Substitutions in a nanobody designed against a Bradyrhizobium DUF2846 protein

The target was a DUF2846 domain-containing protein from Bradyrhizobium, possibly just one domain of it: MQILALKPGYGRVYFTRPGELTGSAIQPEIRMNNEVVGRSVPGGFSYVDRPPGKYAVTTATEVENAVTFQLSAGETKYIKTTVTPGILVGHVTPTLEFPEQGQSDISRLRYVGPKF

The starting nanobody was: QVQLQESGGGLVQAGESLRLSCAASGGISGIHLMGWFRQAPGKEREFVASIDVSGGKTYAMDFVKGRFTISRDNSKNTLYLQMNSLKPEDTAVYYCAALVTDGGGGETVTGPYWGQGTQVTVSS

Structure prediction before any mutation:
């Protein structure tokens, strides 16, 4: 069982990556408030549970365009990571989604986070 | 704070088309994501489609895929939903929604912010 129940008093943040072939070799670490929380792996998803607070998500290839949001207890946020064009190299860029979009994405992806 | 105003709803017959519009004002330079939702009588509001403002990438739920197309014009002020091959089950109030960054130079994404809704009624 790879997905646990949400910890009481905590919020959850999912990280997703489409299974597209373009840029598939670019698999950067995902950081939330500068803590490594996962990796952007094509076709995969992972998650973390955190206390309520303000969080900023970056990837190792896109440190200047963080996605910042407020996380509340019982809330779930969905961060999609996608390859976007750069002048010389592609970047893996985080985007906050509507929850319904994120839930649909996860149904089509496989868990790539830590085993429990 | 962003303000959203829908228009273009109405009564049409099954098989016909409608185009919904959503005019965005106030804080539009900080729009992160826009989308369409709908709520049929007695049902919960459901997501229909979204568009990533910066990249222009779109996403649509399977129940409308191939029939509905979400788009924005180049000025970034108006969101559209082109609805083709309408069915009676598409009858609902349609809402425009946005996730935005604050306009004061902050980076925090907030929302969703909602429009007032526009009624679409599809008769058989």
């Amino acid at each position: 069982m790879q997905i646990l129940a949400l910890k009481p008093g905590y919020g959850r943040v999912y990280f997703t990556r489409p299974g597209e072939l373009t840029g598939s070799a670019i698999q950067p670490e995902i950081r939330m408030n500068n803590e490594v929380v996962g990796r952007s792996v094509p076709g995969g998803f992972s998650y973390v549970d955190r206390p309520p607070g303000k969080y900023a998500v970056t990837t190792a290839t896109e440190v200047e365009n963080a996605v910042t949001f407020q996380l509340s207890a019982g809330e779930t946020k969905y961060i999609k990571t996608t390859v976007t064009p750069g002048i010389l190299v592609g970047h893996v860029t985080p985007t906050l989604e509507f929850p319904e979009q994120g839930q649909s994405d996860i149904s089509r992806l496989r868990y790539v986070g830590p085993k429990f | 704070q962003v303000q959203l105003q829908e228009s273009g709803g109405g009564l049409v017959q099954a098989g016909e088309s409608l185009r919904l519009s959503c005019a965005a004002s106030g804080g539009i330079s900080g729009i992160h994501l826009m989308g369409w939702f709908r709520q049929a009588p007695g049902k919960e509001r459901e997501f229909v489609a979204s568009i990533d403002v910066s990249g222009g990438k779109t996403y649509a739920m399977d129940f409308v895929k191939g029939r509905f197309t979400i788009s924005r014009d180049n000025s970034k002020n108006t969101l559209y939903l082109q609805m083709n091959s309408l069915k009676p089950e598409d009858t609902a109030v349609y809402y425009c929604a946005a996730l935005v960054t604050d306009g004061g130079g902050g980076e925090t994404v907030t929302g969703p912010y909602w429009g007032q809704g526009t009624q679409v009624t599809v008769s058989s």

The site covered two target strands (V67 to F69, and T95 and L96), a loop (E97 and F98) and a helix (E100, Q101, S104 and R108). Nanobody residues L33, F37, S50, A97, L99 and P112 surrounded the target's F98, while its H32, T108 and V109 met the strands, and its F47, Y59, M61 and D62 lay along the helix. Numbering runs sequentially along each chain rather than following an antibody scheme.

All structures and effects here came from computational prediction, and none was confirmed by experiment. Substitutions were made in the nanobody, always on the baseline, meaning the best design so far, which was initially the starting sequence.

The first design, L to W at position 33, was predicted to bind far less tightly than the baseline. This CDR1 leucine had rested against the target's E97 and F98. The variant could not be placed reliably, perhaps because a rigid double ring was too bulky there.

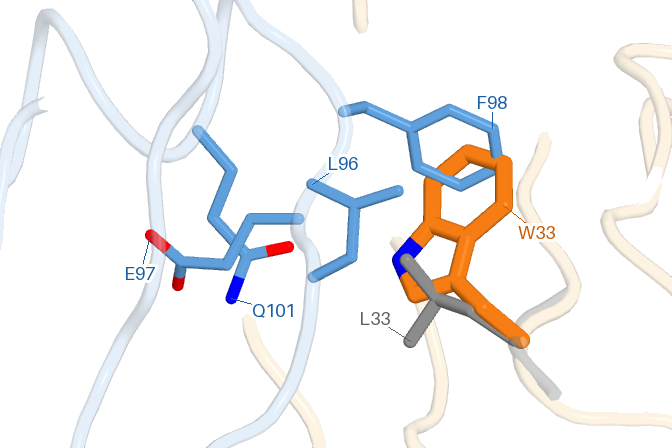
L to W at position 33, overlaid on the earlier pose near target E97 and F98, with the old side chain gray, the new one orange and target residues blue. Throughout, dashed lines are the polar contacts of just the one model drawn; the description keeps to bonds found in a majority of the models.

Pairing G to P at position 35 with Y to H at position 59 made predicted binding much weaker. The CDR1 glycine had grazed target F98, and the CDR2 tyrosine had touched target Q101 and hydrogen-bonded to S104. No dependable pose emerged. Proline can disrupt a strand, but the two effects could not be separated.

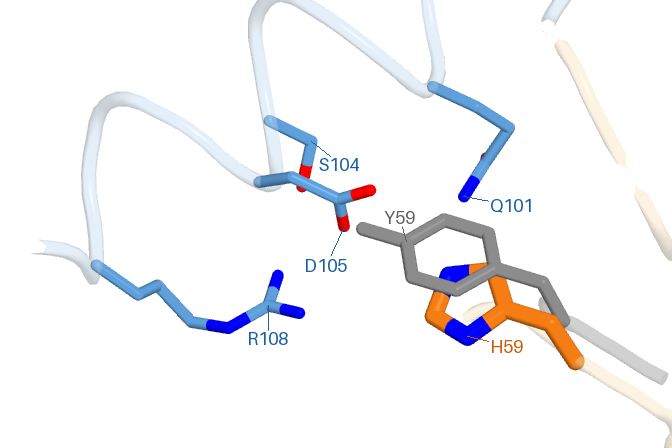
Y to H at position 59, with target Q101, S104, D105 and R108.

The model suggested that S to N at position 50, with L to F at position 99, left affinity far lower. In CDR2, asparagine kept serine's hydrogen bond to target Q101 but lost its packing on F98. In CDR3, phenylalanine kept target E97 and F98 but lost L96. The nanobody's F47 also left target E100, and its D62 lost a salt bridge to target R108.

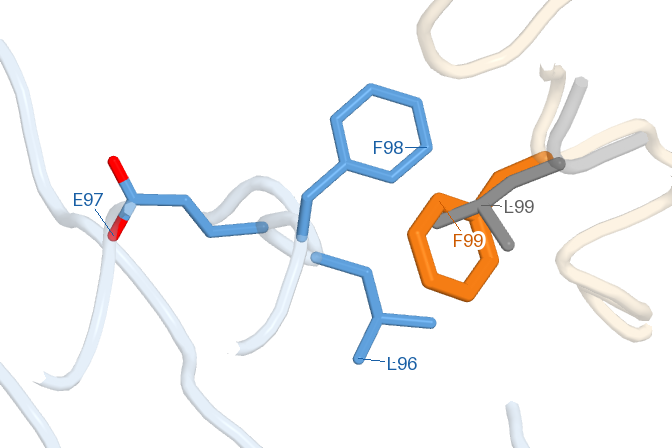
L to F at position 99, with target L96, E97 and F98.

For A to M at position 97, the computed binding outlook was strongly negative. This CDR3 alanine had sat against target F98. The model found no convincing pose, and the longer methionine may have filled space that the target's ring needed.

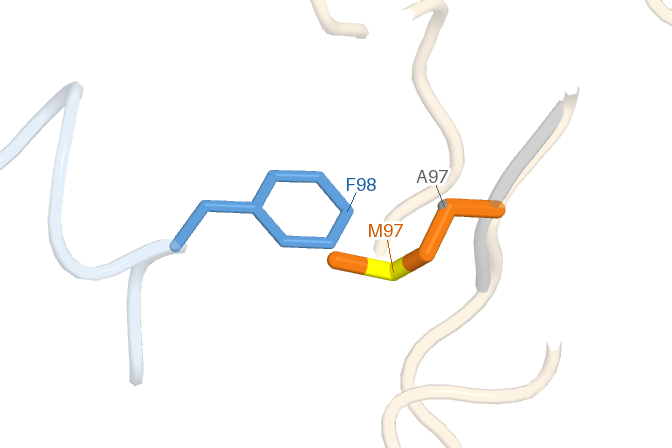
A to M at position 97, overlaid on the earlier pose beside target F98.

Relative to the baseline, L to F at position 99 alone lowered predicted affinity. The ring touched target L96 and F98 but gave up E97, so it seemed unable to span all three as leucine had. The loss was smaller than when paired with asparagine at position 50, implying that the asparagine had added to the damage.

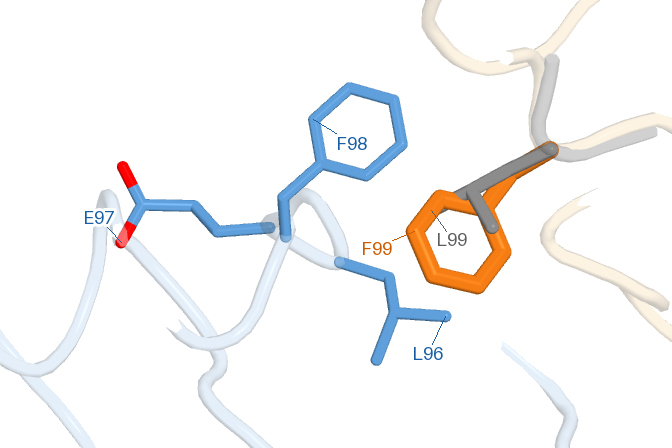
The single L to F substitution at position 99, with target L96, E97 and F98.

The design with T to A at position 108 was expected to bind much less tightly. This CDR3 threonine had lain against target T68 and F69, and without it the pose was uncertain. Alanine lacks both a branch and a hydroxyl, and either might have mattered.

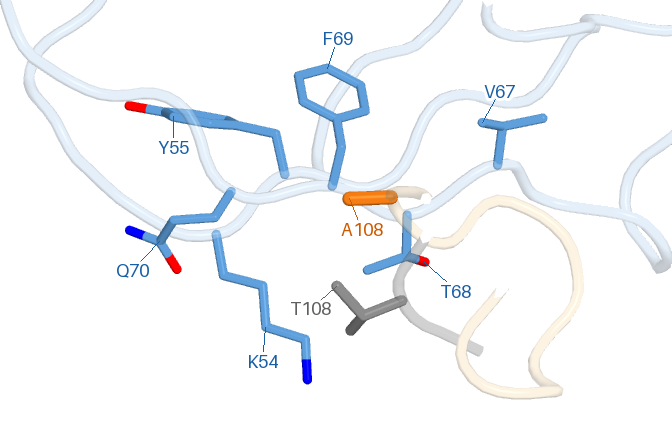
T to A at position 108, overlaid on the earlier pose near target T68 and F69.

Combining L to F at position 33 with V to Y at position 109 made modelled binding far weaker. The CDR3 valine had packed on target L96 and formed a backbone-to-backbone hydrogen bond with T68. The nanobody now sat differently, with its F33 against target L21, T22 and G23 and its Y109 against T22. The original site apparently could not accommodate both rings.

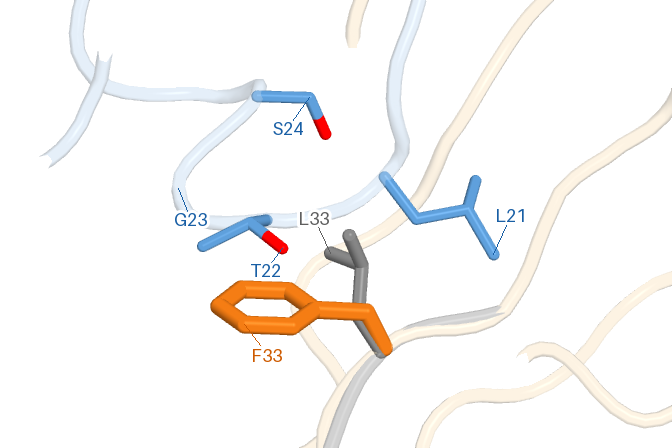
L to F at position 33 near target L21 to S24, with the old nanobody overlaid on the new pose.

According to the model, T to I at position 108 left affinity lower than before. The pose changed, and isoleucine made no consistent contact in place of those with target T68 and F69. Both residues are branched, so threonine's smaller size or polarity may have been important.

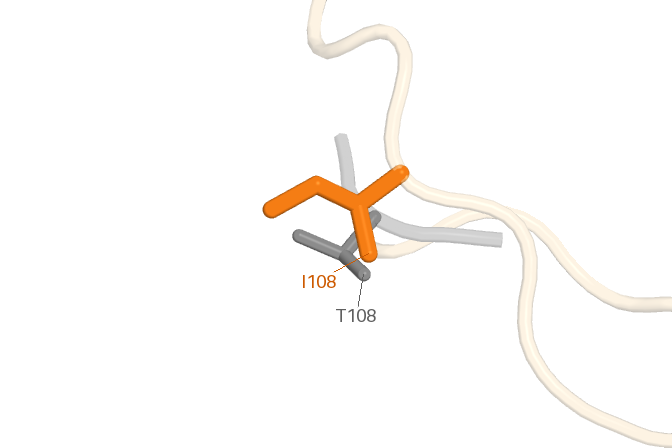
T to I at position 108, with the old nanobody overlaid on the new pose and no target residue near enough to draw.

The predicted binding outlook for L to A at position 33, with L to I at position 99, was very poor. Both leucines had covered target E97 and F98, and no trustworthy pose remained. Shortening one and moving the other's branch may have loosened that cover.

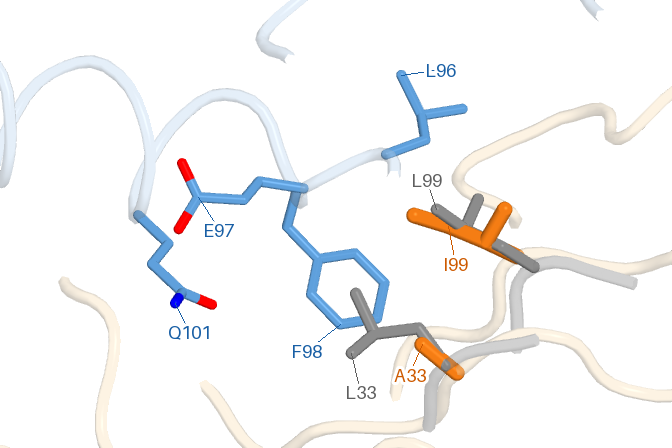
L to A at position 33 and L to I at position 99, with target L96, E97 and F98.

Against the baseline, T to L at position 108 plus V to W at position 109 sharply lowered predicted affinity. The model could not settle on a pose. Larger side chains may have disturbed the fit against target T68, F69 and L96, though neither could be blamed individually.

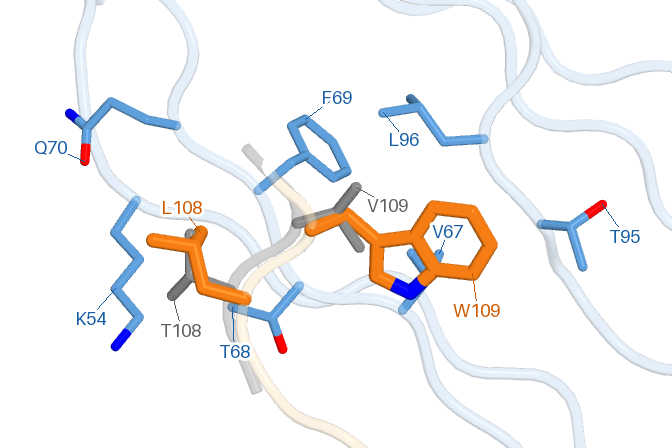
T to L at position 108 and V to W at position 109, with target T68, F69 and L96.

The variant with V to N at position 109 was predicted to bind far less tightly. Its placement was unreliable. Valine favors an extended backbone and offers a nonpolar surface, so asparagine plausibly suited neither the backbone pairing with target T68 nor the packing on L96.

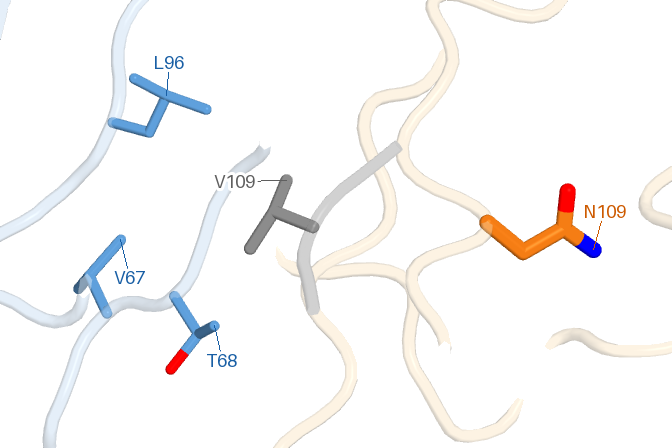
V to N at position 109, overlaid on the earlier pose near target V67, T68 and L96.

On its own, L to F at position 33 made computed binding much weaker. As with tryptophan, no credible pose replaced leucine's fit against target E97 and F98. This supported the inference that aromatic rings fitted poorly here.

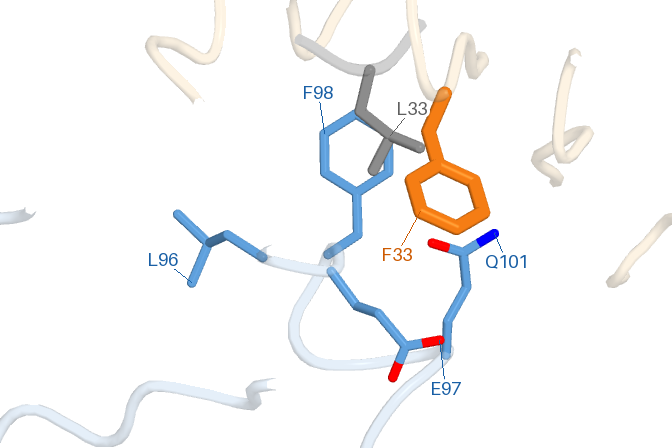
L to F at position 33, with target L96, E97, F98 and Q101.

The model indicated that M to W at position 34, with P to V at position 112, left affinity far lower. The CDR1 tryptophan, like methionine, only brushed target F98, while the CDR3 valine kept proline's contact with F98 and added P99. The pose shifted, however, and nanobody H32 lost target V67, T95 and its hydrogen bond to the L96 backbone. Nanobody Y59 gained target K80, but nanobody D62 approached the similarly charged target E20. The new contacts apparently did not repay those costs.

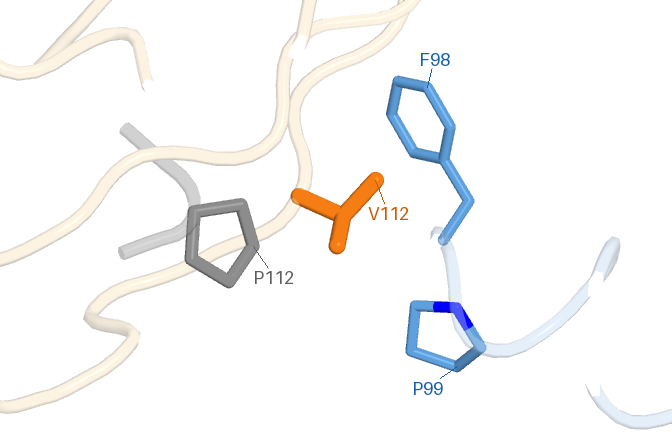
P to V at position 112, with target F98 and P99.

For T to I at position 108 with V to D at position 109, the modelled binding outlook was negative. In a shifted pose, the isoleucine made a backbone hydrogen bond to target T68, the aspartate only skimmed the target, and nanobody T110 took over the backbone pairing with T68. Nanobody H32 lost its packing on target V67 and L96, and nanobody F37 left target E100. The loop seemed to have slipped along the strand.

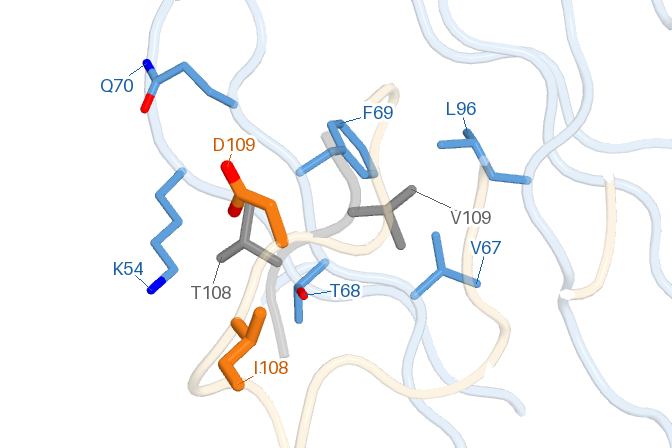
T to I at position 108 and V to D at position 109, with target V67, T68, F69 and L96.

Compared with the baseline, L to Q at position 33 raised predicted affinity. Glutamine gave up packing on target E97 but still lay against F98 and added a hydrogen bond to its backbone. A slender side chain with a polar tip seemed to suit this loop. This design became the baseline.

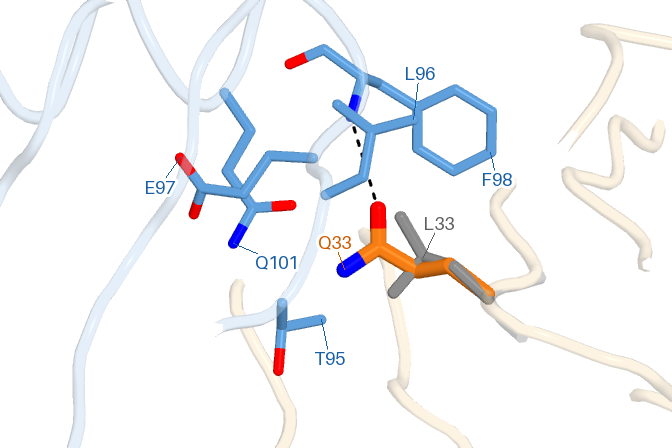
L to Q at position 33, with target E97, F98 and Q101.

The design carrying H to I at position 32 and G to Y at position 35 was expected to bind far less tightly. It yielded no reliable pose. Isoleucine's side chain could not reproduce the CDR1 histidine's hydrogen bond to the target L96 backbone, and tyrosine may have crowded target F98, but their shares of the loss were unresolved.

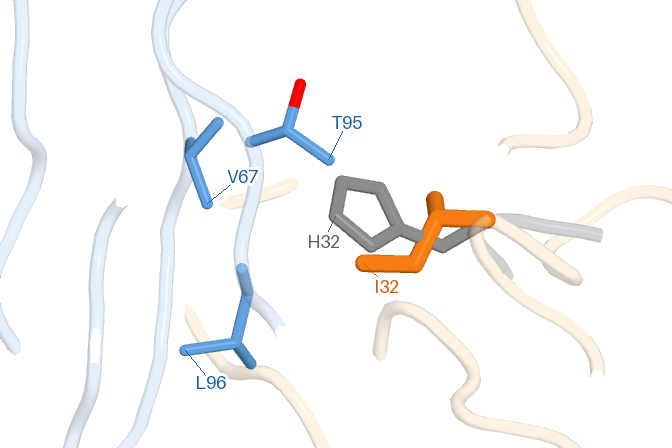
H to I at position 32, overlaid on the earlier pose near target V67, T95 and L96.

Changing Y to S at position 59 made predicted binding essentially no different. Serine replaced tyrosine's packing on target Q101 and hydrogen bond to S104 with a hydrogen bond to Q101, while nanobody F47 lost target E100. The ring appeared dispensable, but the substitution was not carried forward.

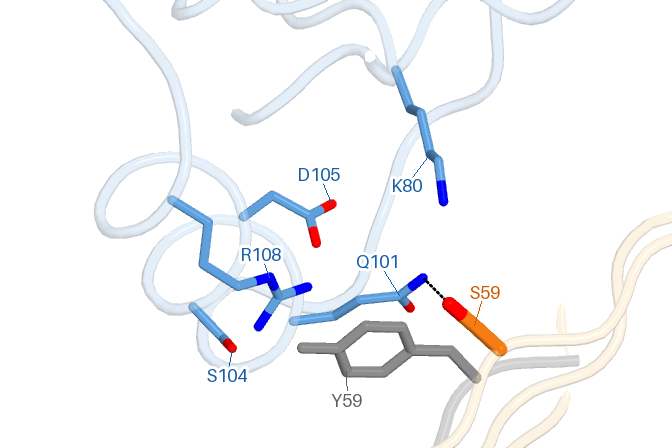
Y to S at position 59, with target Q101 and S104.

The model suggested that Q to M at position 33, with L to M at position 99, left affinity higher than before. Nanobody M33 gave up glutamine's hydrogen bond but packed on both target E97 and F98, and its M99 kept leucine's contacts with L96, E97 and F98. Flexible, unbranched chains may have molded better around the loop, although neither substitution was tested alone. Both were kept.

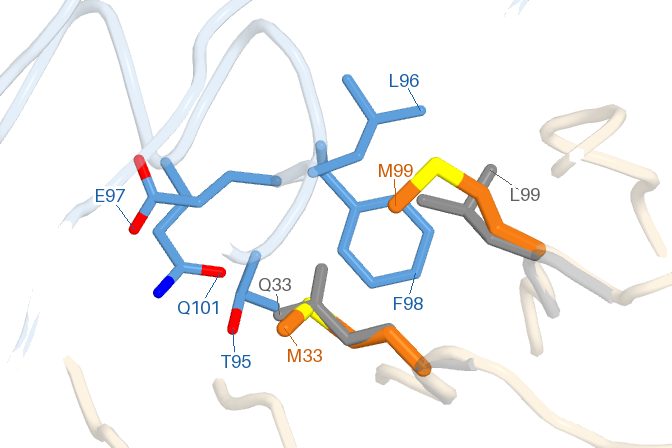
Q to M at position 33 and L to M at position 99, with target L96, E97 and F98.

That design was the best overall, differing from the start by methionines at positions 33 and 99, and its interface was predicted with confidence: QVQLQESGGGLVQAGESLRLSCAASGGISGIHMMGWFRQAPGKEREFVASIDVSGGKTYAMDFVKGRFTISRDNSKNTLYLQMNSLKPEDTAVYYCAAMVTDGGGGETVTGPYWGQGTQVTVSS

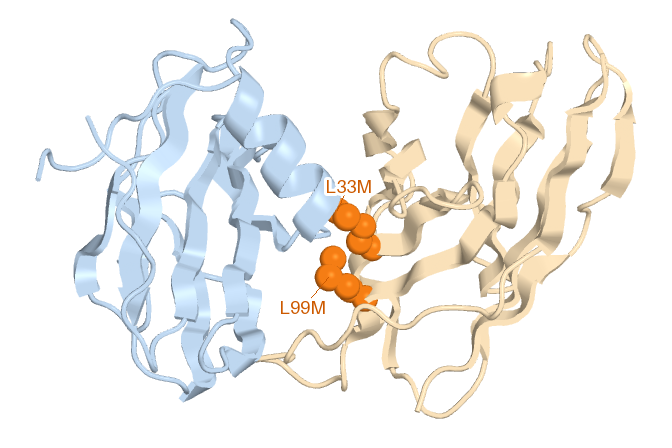
The final complex, with the target pale blue, the nanobody pale orange and side chains differing from the start as orange spheres.

The predictions favored a close-fitting pocket around the target's F98. On the nanobody, that meant flexible side chains at positions 33 and 99, best as paired methionines, with glutamine also suiting 33. It also meant keeping small residues at 35, 50 and 97, along with F37 and P112. Against the target's strands, they favored retaining nanobody H32, with its hydrogen bond to the L96 backbone, the small polar T108, and V109, paired with the T68 backbone. Along the helix, the best design kept nanobody F47, M61 and the D62 salt bridge to target R108, none of which was substituted, while position 59 tolerated serine. The changes to avoid were aromatic rings at 33 or 99, added bulk at 97, and replacements at 108 or 109, where every design tried lowered predicted affinity.